# Binding a helical face of a Nocardioides NAD(P)-binding domain-containing protein

A tryptophan sits at the heart of this site on the target, an NAD(P)-binding domain-containing protein from Nocardioides. Valines and leucines extend the nonpolar surface around it, with polar and charged residues along the edges. None of the binders described here was made or assayed, and all structures and binding effects are predictions.

Target sequence: MTATVLIGPRTRLGREVLRRTKGTDVLALARHAEDAALVSALPELGAAAVADGSSTDLRACVAGLGTGPVRVVVAALGPVHPETPRAAVDAPAVLRDLAFVEQVLDAGRPVRVVLVSTVLALAPGEDRRYYGGWKAVVEQQLQQLVDDRTAAGGDASLSVVYPGRLLDAAERKGRLKLHTSYSTLARIVLTKLDGAPSGRPVGIDSRFWLLVNSISLALRSLTPSTRRSIPPPPSIGVNGPGHSGESG

Starting minibinder: MERKSYRTVFFEYLAKLPPKGIKDPDKARREFLKYYLELGERSEESIEFALRLFDIFVADLNRKPKR

Structure prediction before any mutation:
């Protein structure tokens, strides 16, 4: 049975991954104790384990996730909004997340990593491309970790998904399409992780270009206490025409 | 006390960048290297790795889609 390690469980994408992996072996990674408390309170968490990256032996946590291949979903790593560069870079957390991926790669199991990046890393000539450059470095470091593992004889791969086009289209078509786009992205990410390892697919799943909404993540960061006063999204007919209707 | 790895130094450097980022990449490269060397004795290999990360970061900032 395939296990899932999720980095960024509090993001909209991360929460959708949690929903789609209920009933399976899942480890949700928190960056520190306060984050772990917030992750543990997620309605989507179910029976998933939570690891506090500041104090947890991740190898032991991964060993507790059965014996099969491991999927690593990197839903958030580094800055999430181009306009808040100082607040968007938590270097200790990023370094811990990279160390976690390295520990998972060293577990002696087949490992597949998906990084959800942004079309801004590919976009032209903006003076504020700090966000894109930062994502390029993170991608290179993840690739280096995977390459080091495969050079040592391991079975590992990294795939990168650039969701920006789908998010742009969803914004034009209306507000409800944005929610459906995150649900679609989670399905695609998990589908890519279950496929044959191919290294990095050439950049663009044109159907599935989605940009993780940096504004939504920033709003959650600014109003964590108000999150509890809002009904959980999965219980409200946001299951409209979405993807569950198509697959079912 | 503990000497920070090139990866740690680089990500901490990124966290300290001003909101507008890097205006003069050649000058910033020299300043980053000076900062890295001031943190302690560094092997040639680690210097190469640190500058590689810097160059990747800067190259991506300057990358234009083509046309």
């Amino acid at each position: 049975m395939t296990a899932t390690v999720l980095i960024g469980p509090r993001t909209r994408l991360g929460r959708e991954v949690l929903r789609r992996t209920k009933g399976t072996d899942v480890l949700a990674l928190a960056r520190h104790a306060e984050d772990a408390a917030l992750v543990s309170a997620l309605p989507e968490l179910g029976a998933a384990a939570v690891a506090d990256g500041s104090s947890t032996d991740l190898r032991a946590c991964v060993a507790g996730l059965g014996t099969g291949p491991v999927r690593v979903v990197v839903a958030a790593l580094g800055p999430v909004h181009p306009e808040t560069p100082r607040a968007a870079v938590d270097a200790p957390a990023v370094l811990r997340d990279l160390a976690f991926v390295e520990q998972v790669l060293d577990a002696g199991r087949p490992v597949r990593v998906v990084l959800v990046s942004t079309v801004l890393a590919l976009a032209p000539g903006e003076d504020r491309r700090y966000y894109g450059g930062w994502k390029a470095v993170v991608e290179q470091q993840l690739q280096q970790l995977v390459d080091d593992r495969t050079a040592a004889g391991g079975d590992a791969s990294l795939s990168v998904v650039y969701p920006g086009r789908l998010l742009d289209a969803a914004e034009r078509k209306g507000r409800l399409k944005l929610h459906t786009s995150y649900s679609t992205l989670a399905r695609i990410v998990l589908t890519k992780l279950d496929g044959a390892p191919s290294g990095r697919p050439v950049g663009i799943d044109s159907r599935f270009w989605l940009l993780v909404n940096s504004i939504s993540l920033a709003l959650r960061s600014l109003t964590p206490s108000t999150r509890r006063s809002i009904p959980p999204p999965p219980s409200i007919g946001v299951n409209g025409p979405g993807h569950s209707g198509e697959s079912g | 006390m503990e000497r920070k790895s090139y990866r740690t130094v680089f990500f901490e450097y990124l966290a300290k960048l001003p909101p507008k980022g890097i205006k003069d990449p050649d000058k910033a490269r020299r300043e980053f290297l000076k900062y890295y060397l001031e943190l302690g004795e560094r092997s040639e290999e680690s210097i190469e790795f640190a500058l590689r990360l810097f160059d990747i970061f800067v190259a991506d900032l300057n990358r234009k889609p083509k046309r």

The binder had 67 residues, so every higher number below belongs to the target. On binder helix 1, Phe11 lay among the target's Val94, Leu95, Leu98, Trp134, Val137 and Val138, while Arg7 hydrogen-bonded to Gln141. Helix 3 laid Leu53, Ile56, Phe57 and Leu61 along the target from Gln141 back to Arg129.

## Helix 3 and the edges of the site

In trial 1, Y6H/L61G lowered predicted affinity relative to the start. Binder Leu61 had rested against the target's Arg129 and Tyr130, whereas Tyr6 only grazed Gln141. The variant could not be placed reliably. Glycine removes the side chain and tends to loosen helices, a plausible cost, though the histidine may also have contributed.

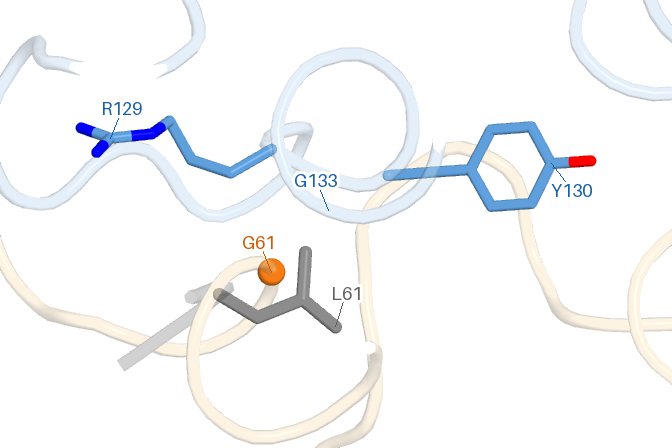
L61G near target Arg129, Tyr130 and Gly133, with the variant laid onto the earlier pose, the old side chain gray, the new residue orange and the target's residues blue. Here and below, any dashes link polar atoms that lie close in one sampled model; only those that persist from model to model count as bonds in the text.

Trial 2, F49R/R63G, outperformed the start in silico by a wide margin and became the best design so far. Binder Phe49 had made no lasting contact, but Arg49 lay against target Gln144 and formed a salt bridge with Asp148. The pose shifted, and binder Tyr6 gained a hydrogen bond to Gln141. Position 63 merely brushed Arg129 before and after, so the charge pair is the likelier explanation, although it was not isolated.

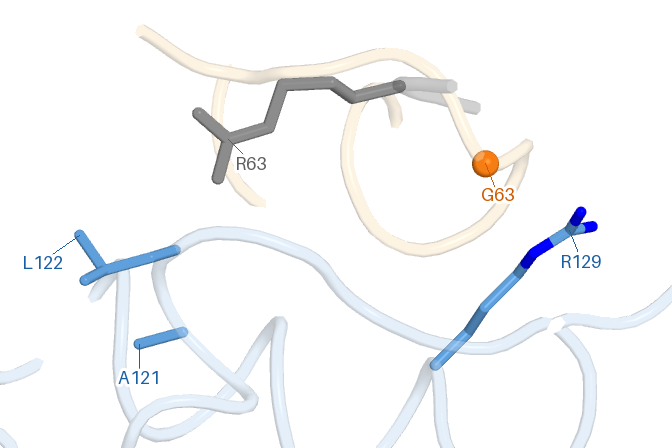
R63G beside target Ala121, Leu122 and Arg129.

With R49L/L53T in trial 3, predicted affinity decreased. Binder Leu49 could not pair with Asp148, while Thr53 stayed against Val137 and exchanged contact with Gln141 for a hydrogen bond to Gln140. The binder shifted, drawing its Leu61 off target Tyr130. The new hydrogen bond apparently did not repay these losses.

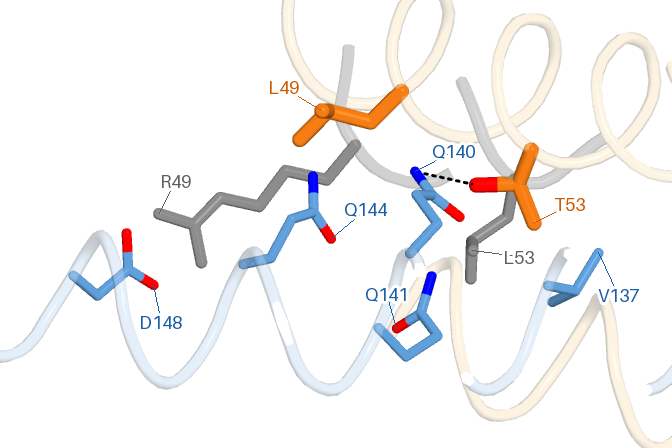
R49L/L53T with target Val137, Gln140, Gln141, Gln144 and Asp148.

## The loop after helix 1

Trial 4 introduced P19L/G21P, which the model judged more likely to bind, and both changes were carried forward. Binder Pro19 had only skimmed the target's Arg86 and Tyr130, whereas Leu19 settled against both. Pro21 gave up the backbone hydrogen bond from Gly21 to Tyr130. The longer nonpolar reach at position 19 may have outweighed that loss, or proline may have usefully stiffened the loop.

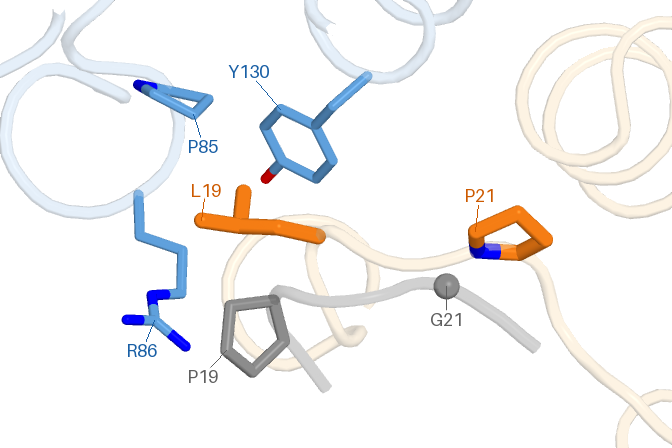
P19L/G21P near target Pro85, Arg86 and Tyr130, with the old binder laid onto the new pose.

## The paired helices and the tail

R7L/L53N, in trial 5, sharply decreased predicted affinity. Binder Arg7 had stretched across Leu95 and Leu98 while hydrogen-bonding to Gln141, and Leu53 had covered Val137 and Gln141. No dependable pose emerged for the variant. Leucine lacks arginine's polar tip, and asparagine is a poor partner for valine, so either change could have been costly.

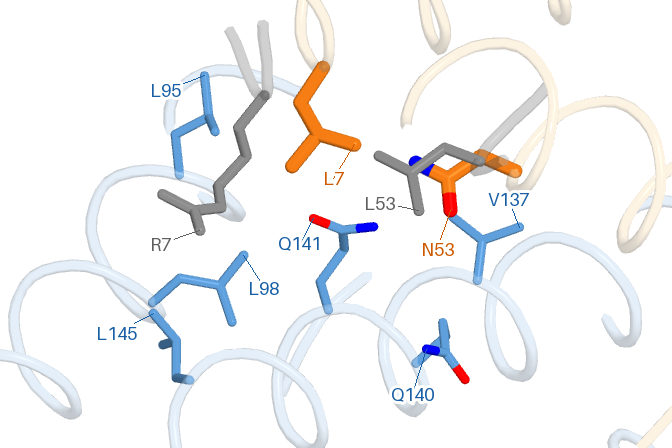
R7L/L53N among target Leu95, Leu98, Val137 and Gln141.

Trial 6, R49K/D60Y, left predicted affinity about unchanged and was not kept. Binder Lys49 preserved the salt bridge to Asp148, suggesting that either positive side chain could serve. Where Asp60 had touched Gly133, Tyr60 also reached Pro124, Gly132 and Ala136 and hydrogen-bonded to the backbone of Ala121. Binder Ile56 lost Ala136, however, and the wider footprint brought no net gain.

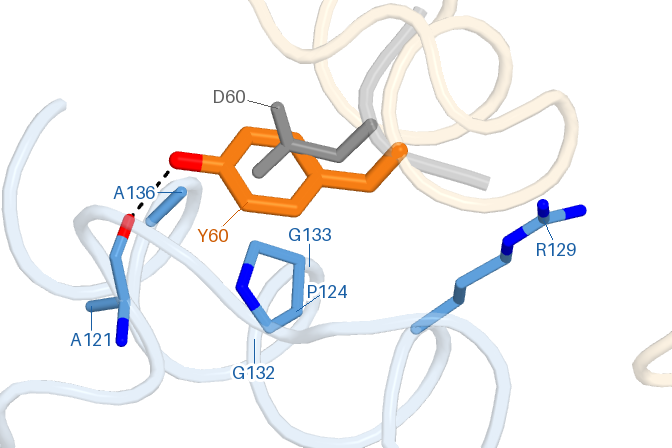
D60Y with target Ala121, Pro124, Gly132, Gly133 and Ala136.

In trial 7, Y6Q/R67G made the design far less likely to bind, by the model. Binder Tyr6 had leaned on Gln141 and hydrogen-bonded to it, while the terminal Arg67 had bonded to the backbone of Ala121. Weakening these separate attachments together may explain the result, but the variant's placement was too uncertain to tell.

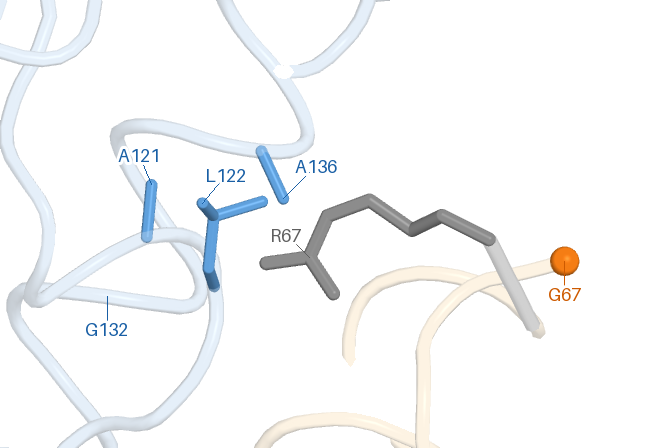
R67G near target Ala121, Leu122, Gly132 and Ala136.

Trial 8 combined L14T/R49N and underperformed badly in silico. Binder Thr14 replaced leucine's nonpolar contact with Trp134 by a hydrogen bond. Asn49, short and neutral, held neither Gln144 nor Asp148. The missing salt bridge echoed trial 3, though a hydroxyl beside the nonpolar patch may have carried its own penalty.

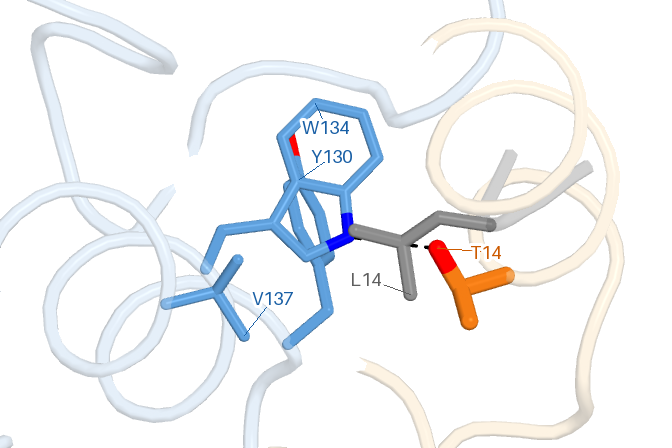
L14T beside target Tyr130, Trp134 and Val137.

After L53R/R67Y in trial 9, predicted affinity fell steeply. Binder Arg53 left Val137 and Gln141 for Gln144 and a salt bridge with Asp148, and Tyr67 traded the bond to Ala121 for contact with Leu122 and Leu210. In the shifted pose, binder Tyr6 lost Gln141 and Arg7 lost Leu95. A salt bridge to Asp148 thus seemed insufficient when the central packing was disturbed.

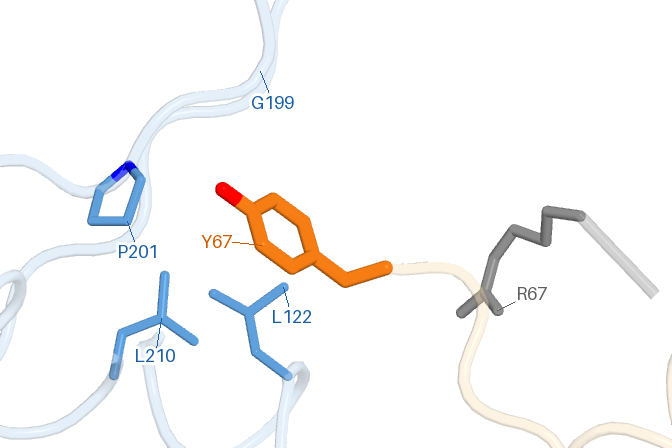
R67Y near target Leu122, Gly199, Pro201 and Leu210, with the old binder laid onto the new pose.

## Around the target's Trp134 and Tyr130

Trial 10, L14A/R30K, performed about as well in silico as the best design so far, which stayed in place. Binder Ala14 still touched Trp134, and position 30 on helix 2 had no stable target contact with either side chain. Position 14 therefore appeared not to need leucine's full bulk.

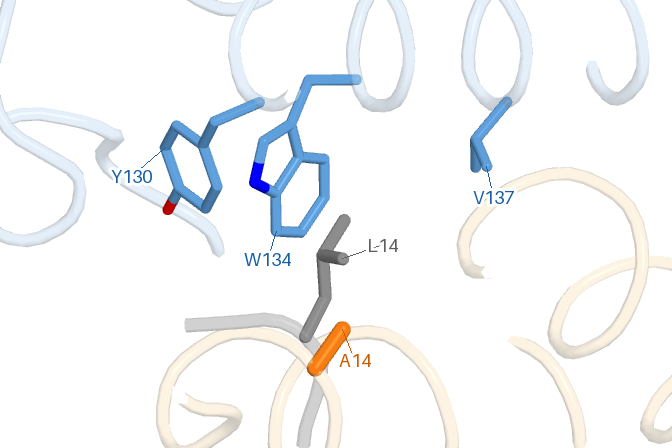
L14A with target Tyr130, Trp134 and Val137.

A15E/L61V reduced predicted affinity in trial 11. Binder Glu15, like the alanine before it, hardly reached Arg86. Val61 only grazed Tyr130, where leucine had sat firmly, and the binder's Ile56 and Phe57 lost Val137 and Trp134, respectively. Valine is shorter and less suited to helices, which may have loosened this stretch.

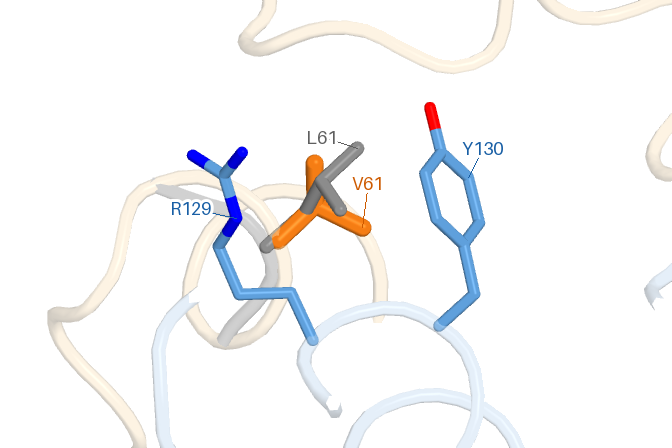
L61V beside target Arg129 and Tyr130.

Trial 12 brought R7K/L61A and a large decrease in predicted affinity. The model found no reliable arrangement, leaving only the old contacts to reason from. Lysine keeps the charge of binder Arg7 but may not reproduce its fit against Leu95, Leu98 and Gln141. Alanine, like the other shorter replacements for Leu61, probably offered target Tyr130 too little surface.

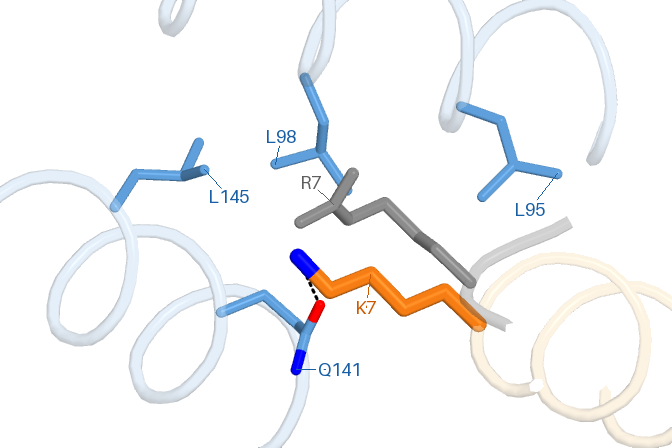
R7K among target Leu95, Leu98, Gln141 and Leu145.

In trial 13, L19P/F57L underperformed in silico. Binder Phe57 had nestled among Tyr130, Gly133, Trp134 and Val137, but Leu57 made no persistent contact. A glycine leaves a hollow on a helix surface, which a broad ring may fill better than leucine. Restoring Pro19 also gave up the loop's packing against Arg86 and Tyr130, so the blame could not be divided.

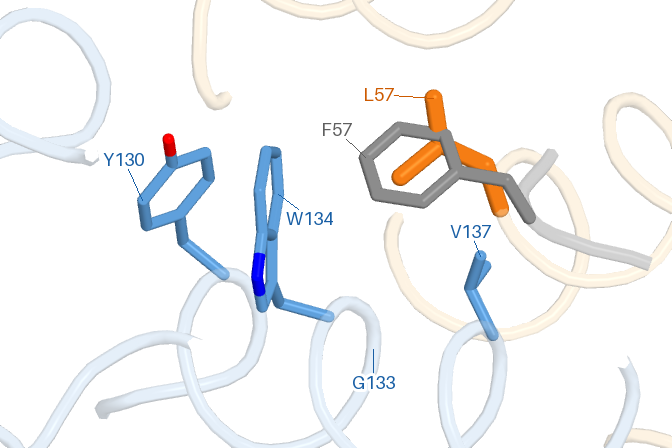
F57L with target Tyr130, Gly133, Trp134 and Val137.

Trial 14, L19I/D60N, increased predicted affinity and became the best design so far. Binder Ile19 kept Arg86 and Tyr130 as partners, and Asn60 stayed against Gly133, so these contacts did not explain the gain. Isoleucine may have fitted the loop better, or a neutral amide may have been easier to shield from water than a carboxylate.

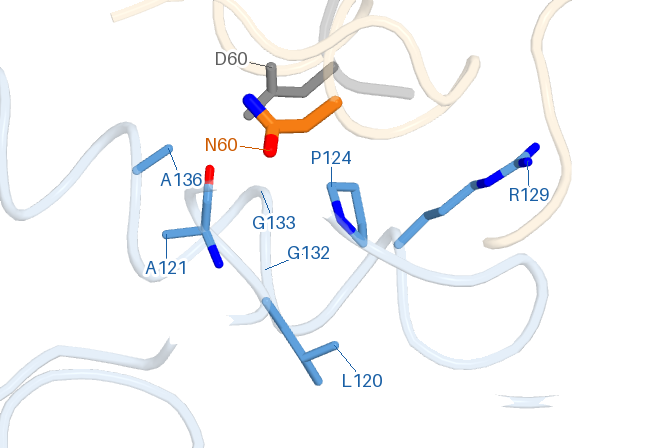
D60N near target Ala121, Pro124, Arg129, Gly132 and Gly133.

## Along the target helix from Val137 to Asp148

With F10W/P21W, trial 15 was less likely to bind, by the model. Binder Trp10 touched Val137 as phenylalanine had, while Trp21 found no steady partner where proline had skimmed Arg129. Nearby, binder Phe11 lost Val138, and Leu53 and Ile56 both lost Val137. The larger ring at position 10 may have propped its neighbors away from the target.

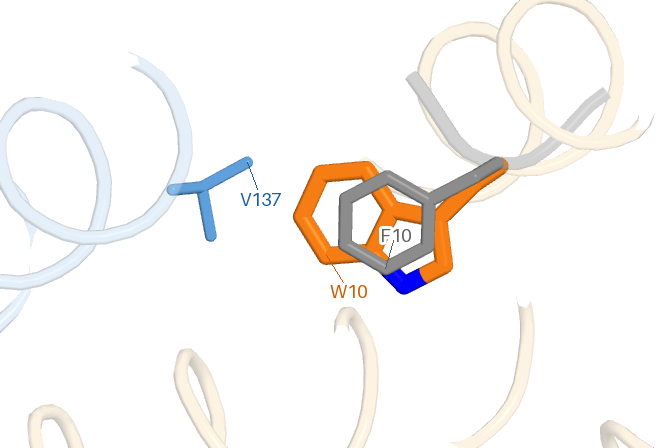
F10W beside target Val137.

L17Y/R49E, in trial 16, caused a large drop in predicted affinity. Binder Tyr17 lost the backbone hydrogen bond that Leu17 had made to Arg86. Glu49 gave up the salt bridge and only brushed Gln140 and Gln144. Its negative charge would be expected to repel target Asp148, consistent with the earlier changes at this position.

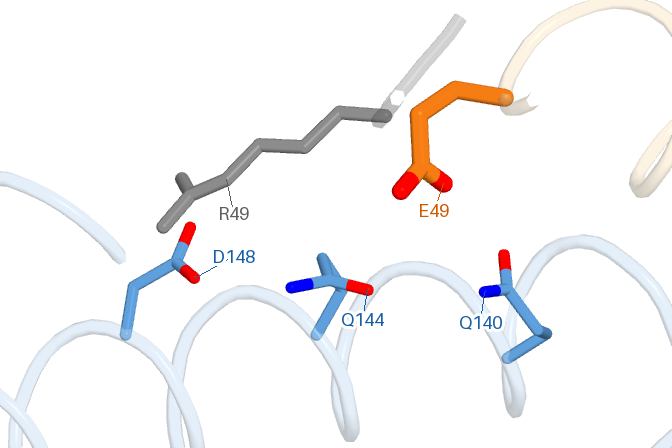
R49E with target Gln140, Gln144 and Asp148.

Trial 17, L17F/L53Y, greatly underperformed the best design so far in silico. Binder Phe17 also lost the backbone bond to Arg86. Tyr53 gained a hydrogen bond to Gln144 but left Val137, while binder Tyr6 came away from Gln141. The space that suited leucine may have been too tight for tyrosine.

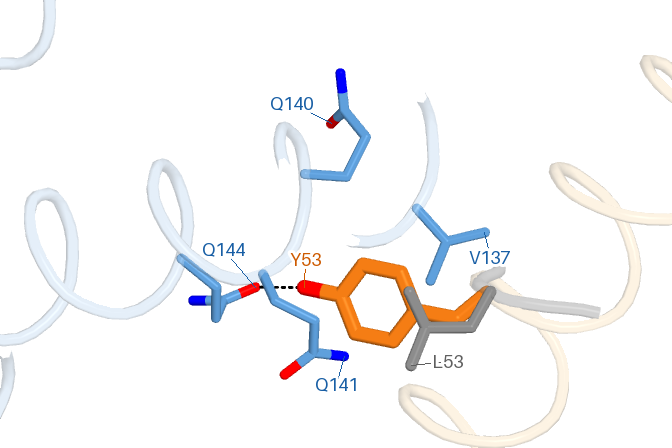
L53Y among target Val137, Gln140, Gln141 and Gln144.

In trial 18, F11M/N60Y made no appreciable difference to predicted affinity and was not adopted. Binder Met11 retained Val94, Leu95 and Trp134 but lost Leu98, Val137, Val138 and Gln141. Tyr60 again spread toward Pro124 and bonded to the backbone of Ala121. Its gains may have offset the thinner core, though it had brought no net benefit in trial 6, so methionine may simply have been tolerated.

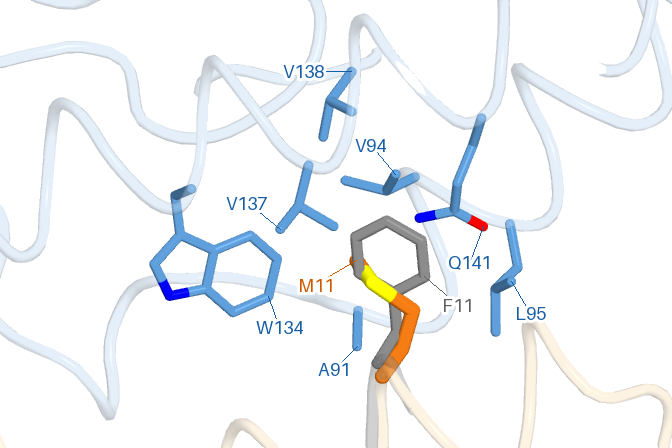
F11M with target Val94, Leu95, Trp134, Val137, Val138 and Gln141.

## The whole interface

The best design overall came from trial 14. It differed from the start by P19I/G21P/F49R/D60N/R63G, had far higher predicted affinity, and formed a confidently modelled interface.

Final sequence: MERKSYRTVFFEYLAKLPIKPIKDPDKARREFLKYYLELGERSEESIERALRLFDIFVANLNGKPKR

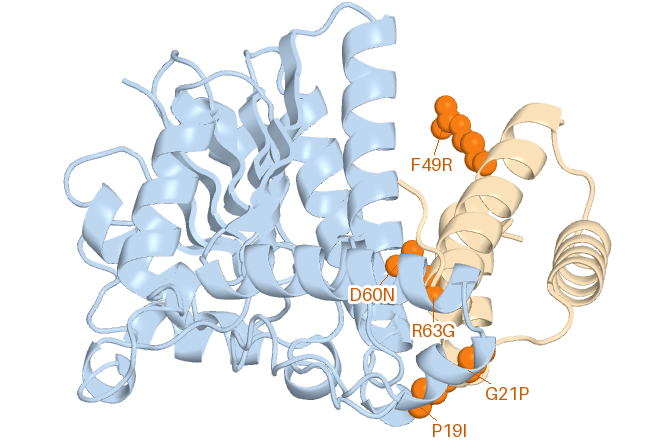
The final complex, with the target pale blue, the binder pale orange and side chains that differ from the start as orange spheres.

The predictions favored a closely fitted nonpolar center: binder Phe11 in the patch around target Trp134, Phe10 and Leu53 on Val137, Phe57 over Gly133, and Ile19 and Leu61 against Tyr130. Around it, they favored binder Tyr6 and Arg7 hydrogen-bonding to Gln141, a loop backbone able to meet Arg86, and arginine or lysine at position 49 facing Asp148. Position 60 accepted asparagine or tyrosine, position 14 alanine, and position 11 methionine when accompanied by Tyr60.

Because the changes came in pairs, each preference remains an inference. On that evidence, the predictions favored avoiding neutral or negative residues at binder position 49, polar or bulky replacements for Leu53, shorter side chains at 7, 57 and 61, a larger ring at 10, and aromatic residues at 17.